# Side-chain choices in a minibinder for a metal-sensitive repressor

The target is a metal-sensitive transcriptional repressor from Bacteroidota.

Target sequence: MLPKDLTRDLKSRLNMLAGQLHGLVRMLDADAEPEQVLRQFKAVGSGLSSAEHLLLDEVFRKGLALQIVDVVGACPGDCQDAERIEQLRRQFPTLTENELTQKMRELREIGGRLEQHNARVEAEEKEKNKLD

Starting binder sequence: SMEKKREALELIIKALNLKDKAEELLKKRMEGDTPELRKESIEVLEEALKYYEESKKVIEKYPFKGSDWILKMLNTKIKRIKEQLEIVKS

In silico complex, binder last:
Amino acid sequence: MLPKDLTRDLKSRLNMLAGQLHGLVRMLDADAEPEQVLRQFKAVGSGLSSAEHLLLDEVFRKGLALQIVDVVGACPGDCQDAERIEQLRRQFPTLTENELTQKMRELREIGGRLEQHNARVEAEEKEKNKLD
Amino acid sequence: SMEKKREALELIIKALNLKDKAEELLKKRMEGDTPELRKESIEVLEEALKYYEESKKVIEKYPFKGSDWILKMLNTKIKRIKEQLEIVKS
């Protein structure tokens, strides 16, 4: 499902974070200043968040591919915008119509899971704000 | 309209490509931060934010089938970039 290059990048980033976590333990063993420890906590947290958002970006790109298919299908190649539509299609150069059909099913499933997650997060925020 | 849908998608793709560059810069900054890398990160993030916000405005004015999902993702990306900008500028 995920591109091989993205998977490799995510693993590399996660391995780097694991090393940074070990370094954080060593800082505590050496009685590092609390502000240094907190800065390292923040750096690790930022790195993890960055890795998560790379994955979310890929989900977004796949969802956009479905919308691009609609734009391409609306122009049979001789319309006023044919050149700009072809440029847009080239952002996703490896997808044929058959591959797009399979990708459309996968993207709808992933997008649906993301929508359910966002709805749970929004509901939890409303309940938290209601208690506050 | 299909023209406005294409316009919005082009803006989002531009922003995603800039965001990819911003993540590459962050990777370099983790290995050895410099004022030049921070400045470039800010410039790239601000440009990506501009394109995301512009696309959001187009979609809000000219919605299409499936655009509600895109708007939710755009809001997520905008919030993320603003958080990254606060961190890198601090």

All structures and outcomes here come from computation, with none measured by experiment.

## Early helix 1 and binder position 80

Trial 1 changes R to I at position 6, in the binder's first helix, and predicted binding is greatly improved. The arginine forms a salt bridge with target D81 but lies close to the like charge of target R84. Isoleucine fits against both, keeps the contact with target V71 and adds I85. Less repulsion and better nonpolar packing probably explain the gain. This variant becomes the incumbent, the best design so far and the base for further edits.

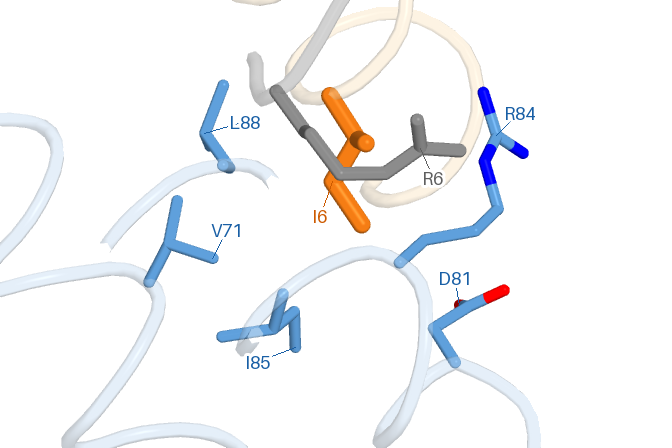
R to I at position 6, with the old side chain gray, the new one orange, and target V71, D81, R84, I85 and L88 blue. Here and below, any dashes link polar atoms that lie close in one sampled model; the text goes by what most predictions agree on, which may be fewer bonds.

Trial 2 combines E to K at position 10 with R to K at position 80, in helix 3. It scores below the incumbent. Binder K10 loses the glutamate's salt bridge to target R84 and only grazes Q87 and L88, while position 80 still meets target H53. The charge reversal is a plausible cause, though the edits are not separated.

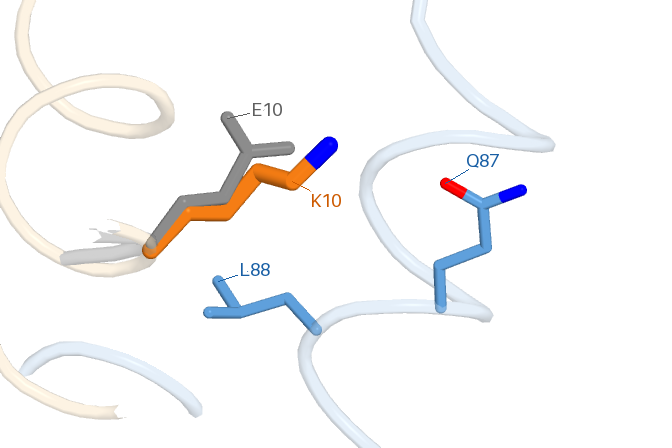
E to K at position 10, near target Q87 and L88.

Trial 3 makes two helix 1 edits, I to N at position 6 and L to T at position 9. The pair is predicted to be highly damaging. The old side chains cover a patch including target V71, I85 and L88. The variant cannot be placed reliably, so its contacts are unknown, but polar replacements presumably suit this greasy surface poorly.

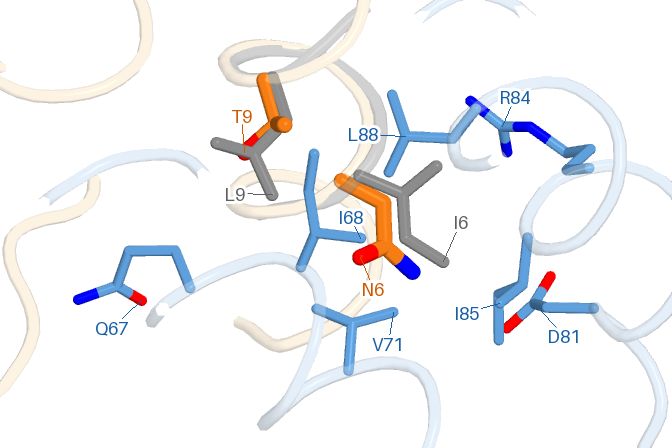
I to N at position 6 and L to T at position 9, overlaid on the earlier pose beside target Q67, V71, I85 and L88.

Trial 4 pairs I to K at position 6 with R to F at position 80, and predicted binding is reduced. Lysine makes a salt bridge to target D81 but no longer rests against R84, and binder L9 loses target L88. Phenylalanine adds target S49 and S50 to the existing H53 contact. Returning a positive charge to position 6 may cost more than the salt bridge repays.

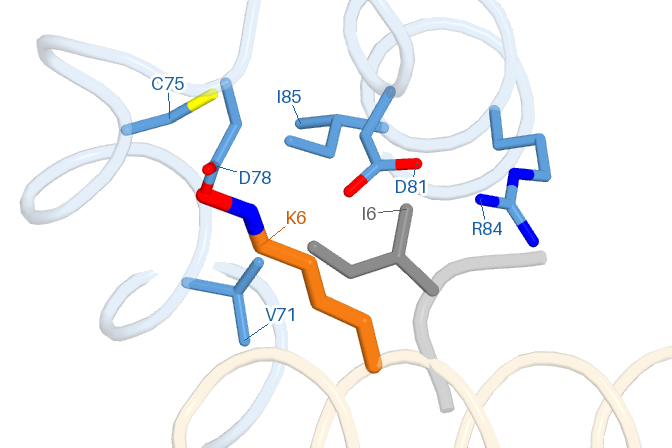
I to K at position 6, among target V71, D81, R84 and I85.

## The binder loop and the surfaces around target F60 and L88

Trial 5 changes G to D at position 66, in the loop before helix 3. Predicted binding is unchanged, and the incumbent stays. Both residues only brush target Q67, so the added carboxylate appears to have little to act on.

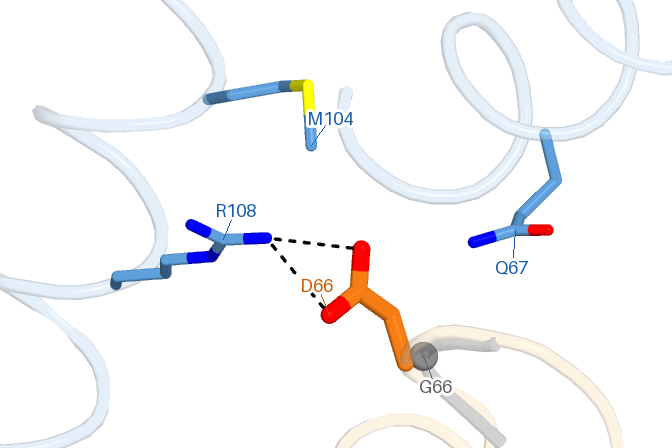
G to D at position 66, with target Q67, M104 and R108.

Trial 6, E to L at position 10, scores level with the incumbent and is not kept. Leucine gives up the salt bridge to target R84 but lies against Q87 and L88, and binder N17 gains a hydrogen bond to the backbone of target Q91. The new contacts may offset the loss. A missing salt bridge alone is therefore an unconvincing explanation for trial 2.

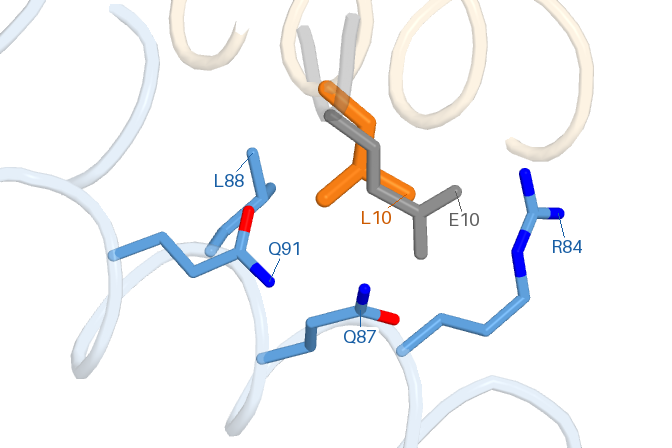
E to L at position 10, beside target R84, Q87, L88 and Q91.

Trial 7 edits helix 3 with W to L at position 69 and M to F at position 73. The variant is expected to be a weaker binder. Tryptophan spans target V59, F60 and G63, whereas leucine finds no lasting contact. Position 73 keeps target F60 and trades L56 for V59. A broad ring can cover the shallow surface beside a glycine, so its removal may matter, although either edit could be responsible.

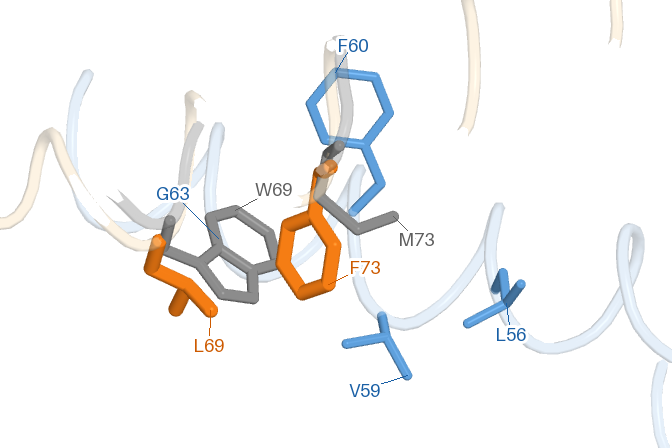
W to L at position 69 and M to F at position 73, with target L56, V59, F60 and G63.

Trial 8 combines W to L at position 69 with R to S at position 80, and it scores below the incumbent. Leucine again fails to hold the target, while serine still touches target H53. The binder shifts: its M73 leaves target L56, and its E23 and L26 gain contacts. The shared edit in trials 7 and 8 casts suspicion on leucine without isolating it.

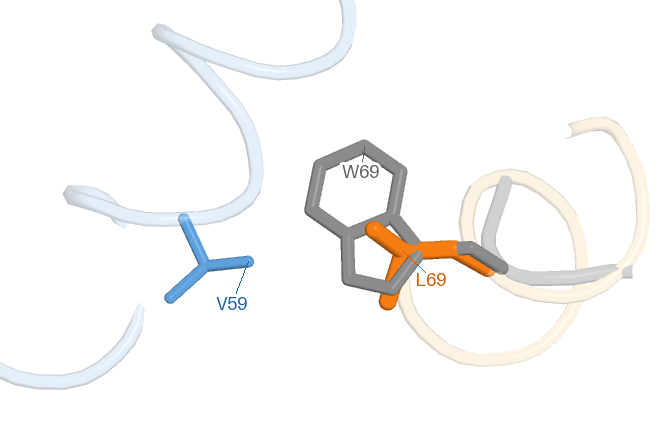
W to L at position 69, near target V59.

Trial 9 makes L to I at position 9 and W to F at position 69. Together they are predicted to be tolerated, and the incumbent stays. Isoleucine adds target L64 and I68 to its neighbours, while phenylalanine retains only target V59. A smaller aromatic ring may suffice, or the extra packing at position 9 may conceal a loss.

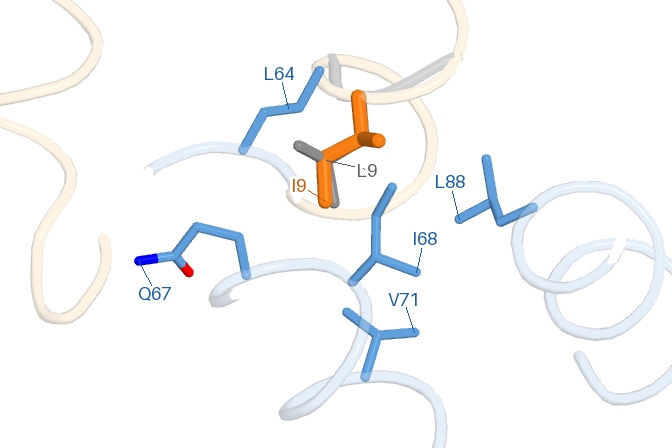
L to I at position 9, among target L64, Q67, I68, V71 and L88.

## The face around target H53 and D57

Trial 10 tests R to F at position 80 alone. Predicted binding is improved, and the variant becomes the incumbent. Where arginine meets only target H53, the ring also covers S49 and S50. Elsewhere, binder E23 gains a salt bridge to target R13 and a hydrogen bond to S50, and binder L26 reaches target S46. A neutral side chain may settle more easily here. Since trial 4 also contains this edit, its decline points to the lysine at position 6.

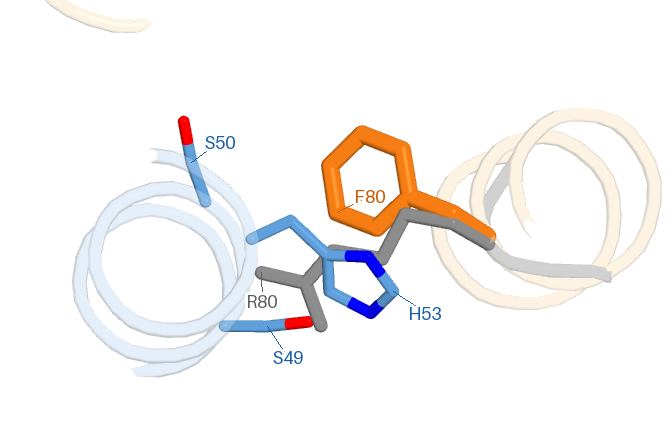
R to F at position 80, beside target S49, S50 and H53.

Trial 11 changes K to M at position 19 and E to Y at position 23, both in helix 1. It scores far above the incumbent and replaces it. The lysine pairs with target D57 but sits near the positive R61; methionine drops both interactions and hardly meets the target. Tyrosine gives up the glutamate's salt bridge to target R13, lies against H53, L54 and D57, and hydrogen-bonds to D57 and the H53 backbone. Binder L16 also gains contacts with target D57 and R61. A ring tipped with a hydroxyl seems well suited to this mixed surface, but relief of repulsion may also help, so the credit belongs to the pair.

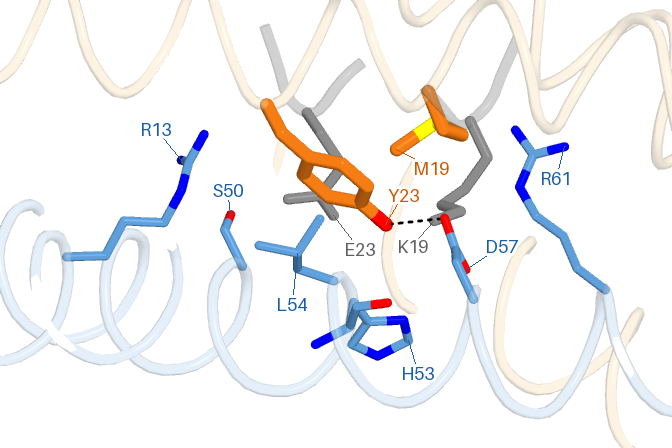
K to M at position 19 and E to Y at position 23, with target R13, H53, L54, D57 and R61.

Trial 12 enlarges two helix 3 residues, with I to W at position 70 and K to R at position 77. Predicted binding is sharply reduced. Tryptophan adds target G63, and arginine keeps the salt bridge to target D57 while exchanging F60 for L56. However, binder F64 and K65 lose target Q67, and binder W69 loses target G63. The added bulk may displace neighbours that were already well seated, though neither edit can be singled out.

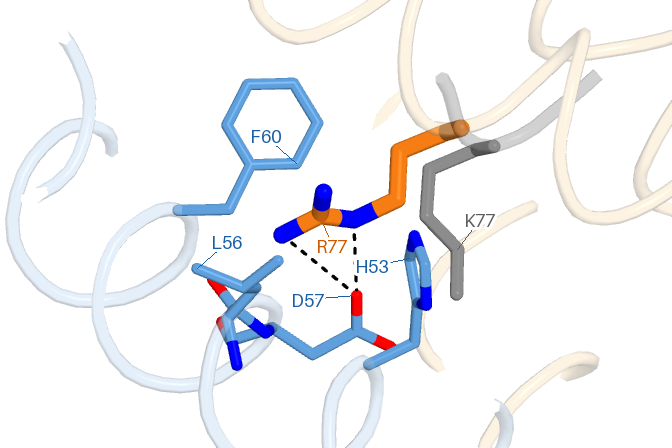
K to R at position 77, among target H53, L56, D57 and F60.

Trial 13, F to N at position 80, leaves predicted binding unchanged, so phenylalanine stays. Asparagine maintains contact with target H53 and replaces the ring's packing against the serines with a hydrogen bond to target S49. An aromatic ring thus seems optional, and the gain in trial 10 may owe something to removing a long, charged side chain.

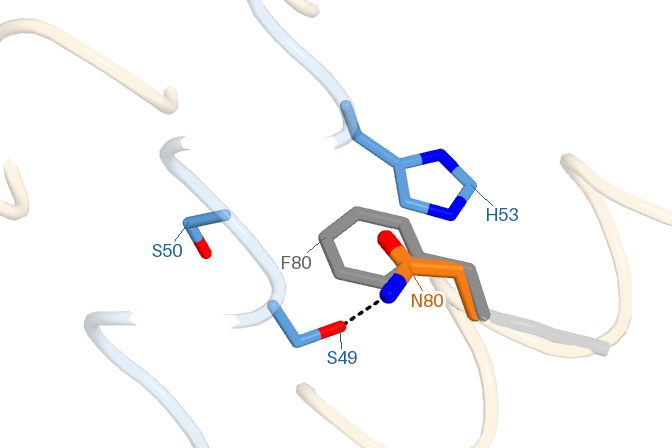
F to N at position 80, beside target S49, S50 and H53.

## The region around target R13 and S46

Trial 14 changes K to Y at position 27, in helix 1. The edit is predicted to be tolerated but is not carried forward. Both side chains rest against target R13 and M16. A salt bridge to target D9 gives way to a hydrogen bond with S12, apparently an even exchange.

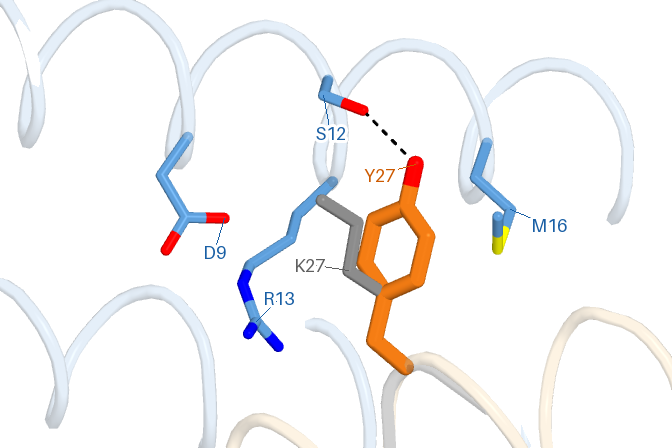
K to Y at position 27, with target D9, S12, R13 and M16.

Trial 15 changes Q to S at position 84, in helix 3, and the result is expected to be a much weaker binder. Glutamine hydrogen-bonds to target S46 and S50. Serine is also polar, but it is probably too short to bridge the gap and holds no stable contact. The effect spreads to helix 1, where binder L16 loses its packing against target D57 and F60 and its backbone hydrogen bond to R61.

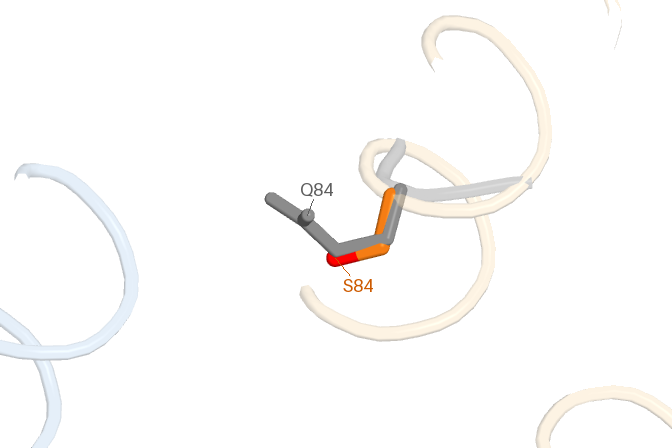
Q to S at position 84, with no target residue near enough to be drawn.

Trial 16 combines L to E at position 26, in helix 1, with K to R at position 65, in the loop. It scores on a par with the incumbent, which stays. Leucine only skims the target, and glutamate adds a hydrogen bond to target S50, perhaps just repaying the cost of shedding water. Position 65 bonds to target Q67 through its backbone, which either residue can supply.

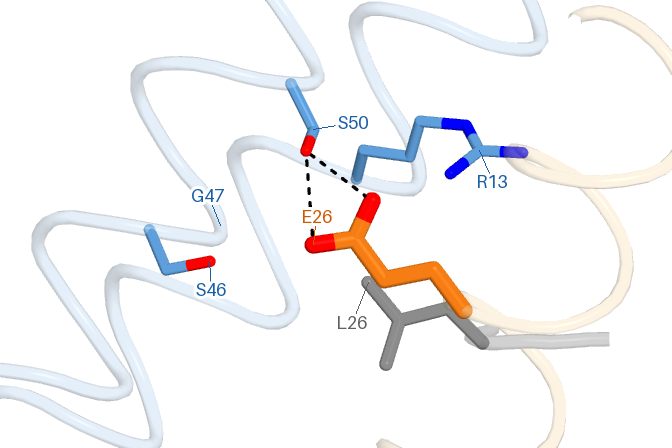
L to E at position 26, near target R13, S46, G47 and S50.

Trial 17 tries L to K at position 26. Predicted binding is unchanged, and the edit is not kept. Lysine replaces leucine's glancing contacts with packing and a hydrogen bond at target S46. With nonpolar, acidic and basic residues faring alike, this position appears permissive.

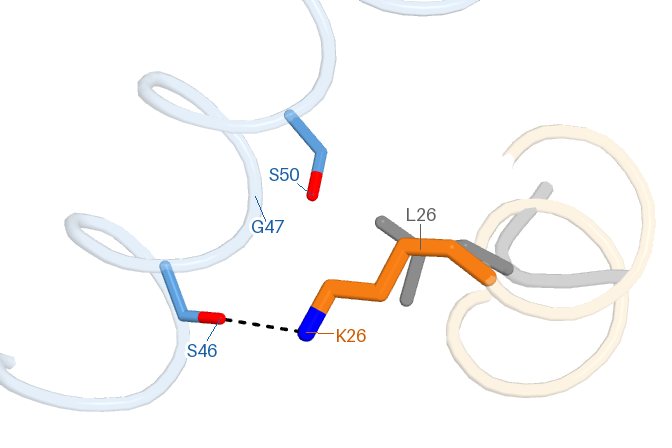
L to K at position 26, near target S46, G47 and S50.

## The whole interface

The best design overall comes from trial 11. It carries R to I at position 6, K to M at position 19, E to Y at position 23 and R to F at position 80, and is expected to be a far stronger binder than the starting design.

Final binder sequence: SMEKKIEALELIIKALNLMDKAYELLKKRMEGDTPELRKESIEVLEEALKYYEESKKVIEKYPFKGSDWILKMLNTKIKFIKEQLEIVKS

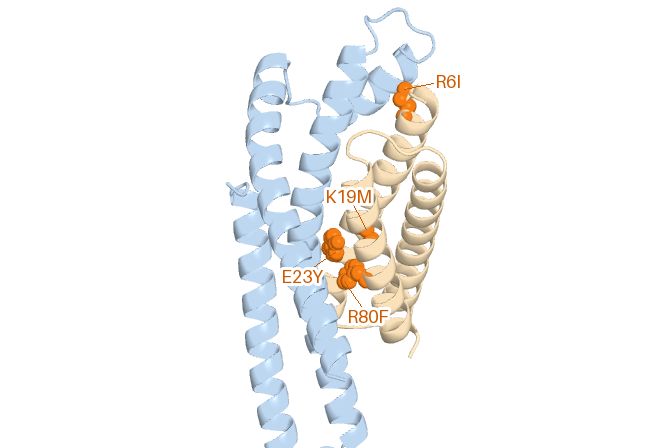
The final complex, with the target pale blue, the binder pale orange and the side chains that differ from the start as orange spheres.

On binder helix 1, the predictions favor aliphatic side chains at positions 6 and 9, facing the patch around target V71 and L88. They also favor methionine at 19 together with tyrosine at 23, whose ring and hydroxyl engage target H53, L54 and D57. On helix 3, they favor an uncharged residue such as phenylalanine or asparagine at 80, and glutamine's polar reach at 84. Around target F60, they support keeping an aromatic residue at binder position 69 alongside I70, M73 and K77, although that evidence comes from paired edits.

Binder positions 26, 27 and 66 accept the alternatives tried, and position 10 accepts leucine. The predictions argue against a positive charge at 6, polar residues at 6 and 9 together, lysines at 10 and 80 together, added bulk at 70 and 77 together, serine at 84, and probably leucine at 69.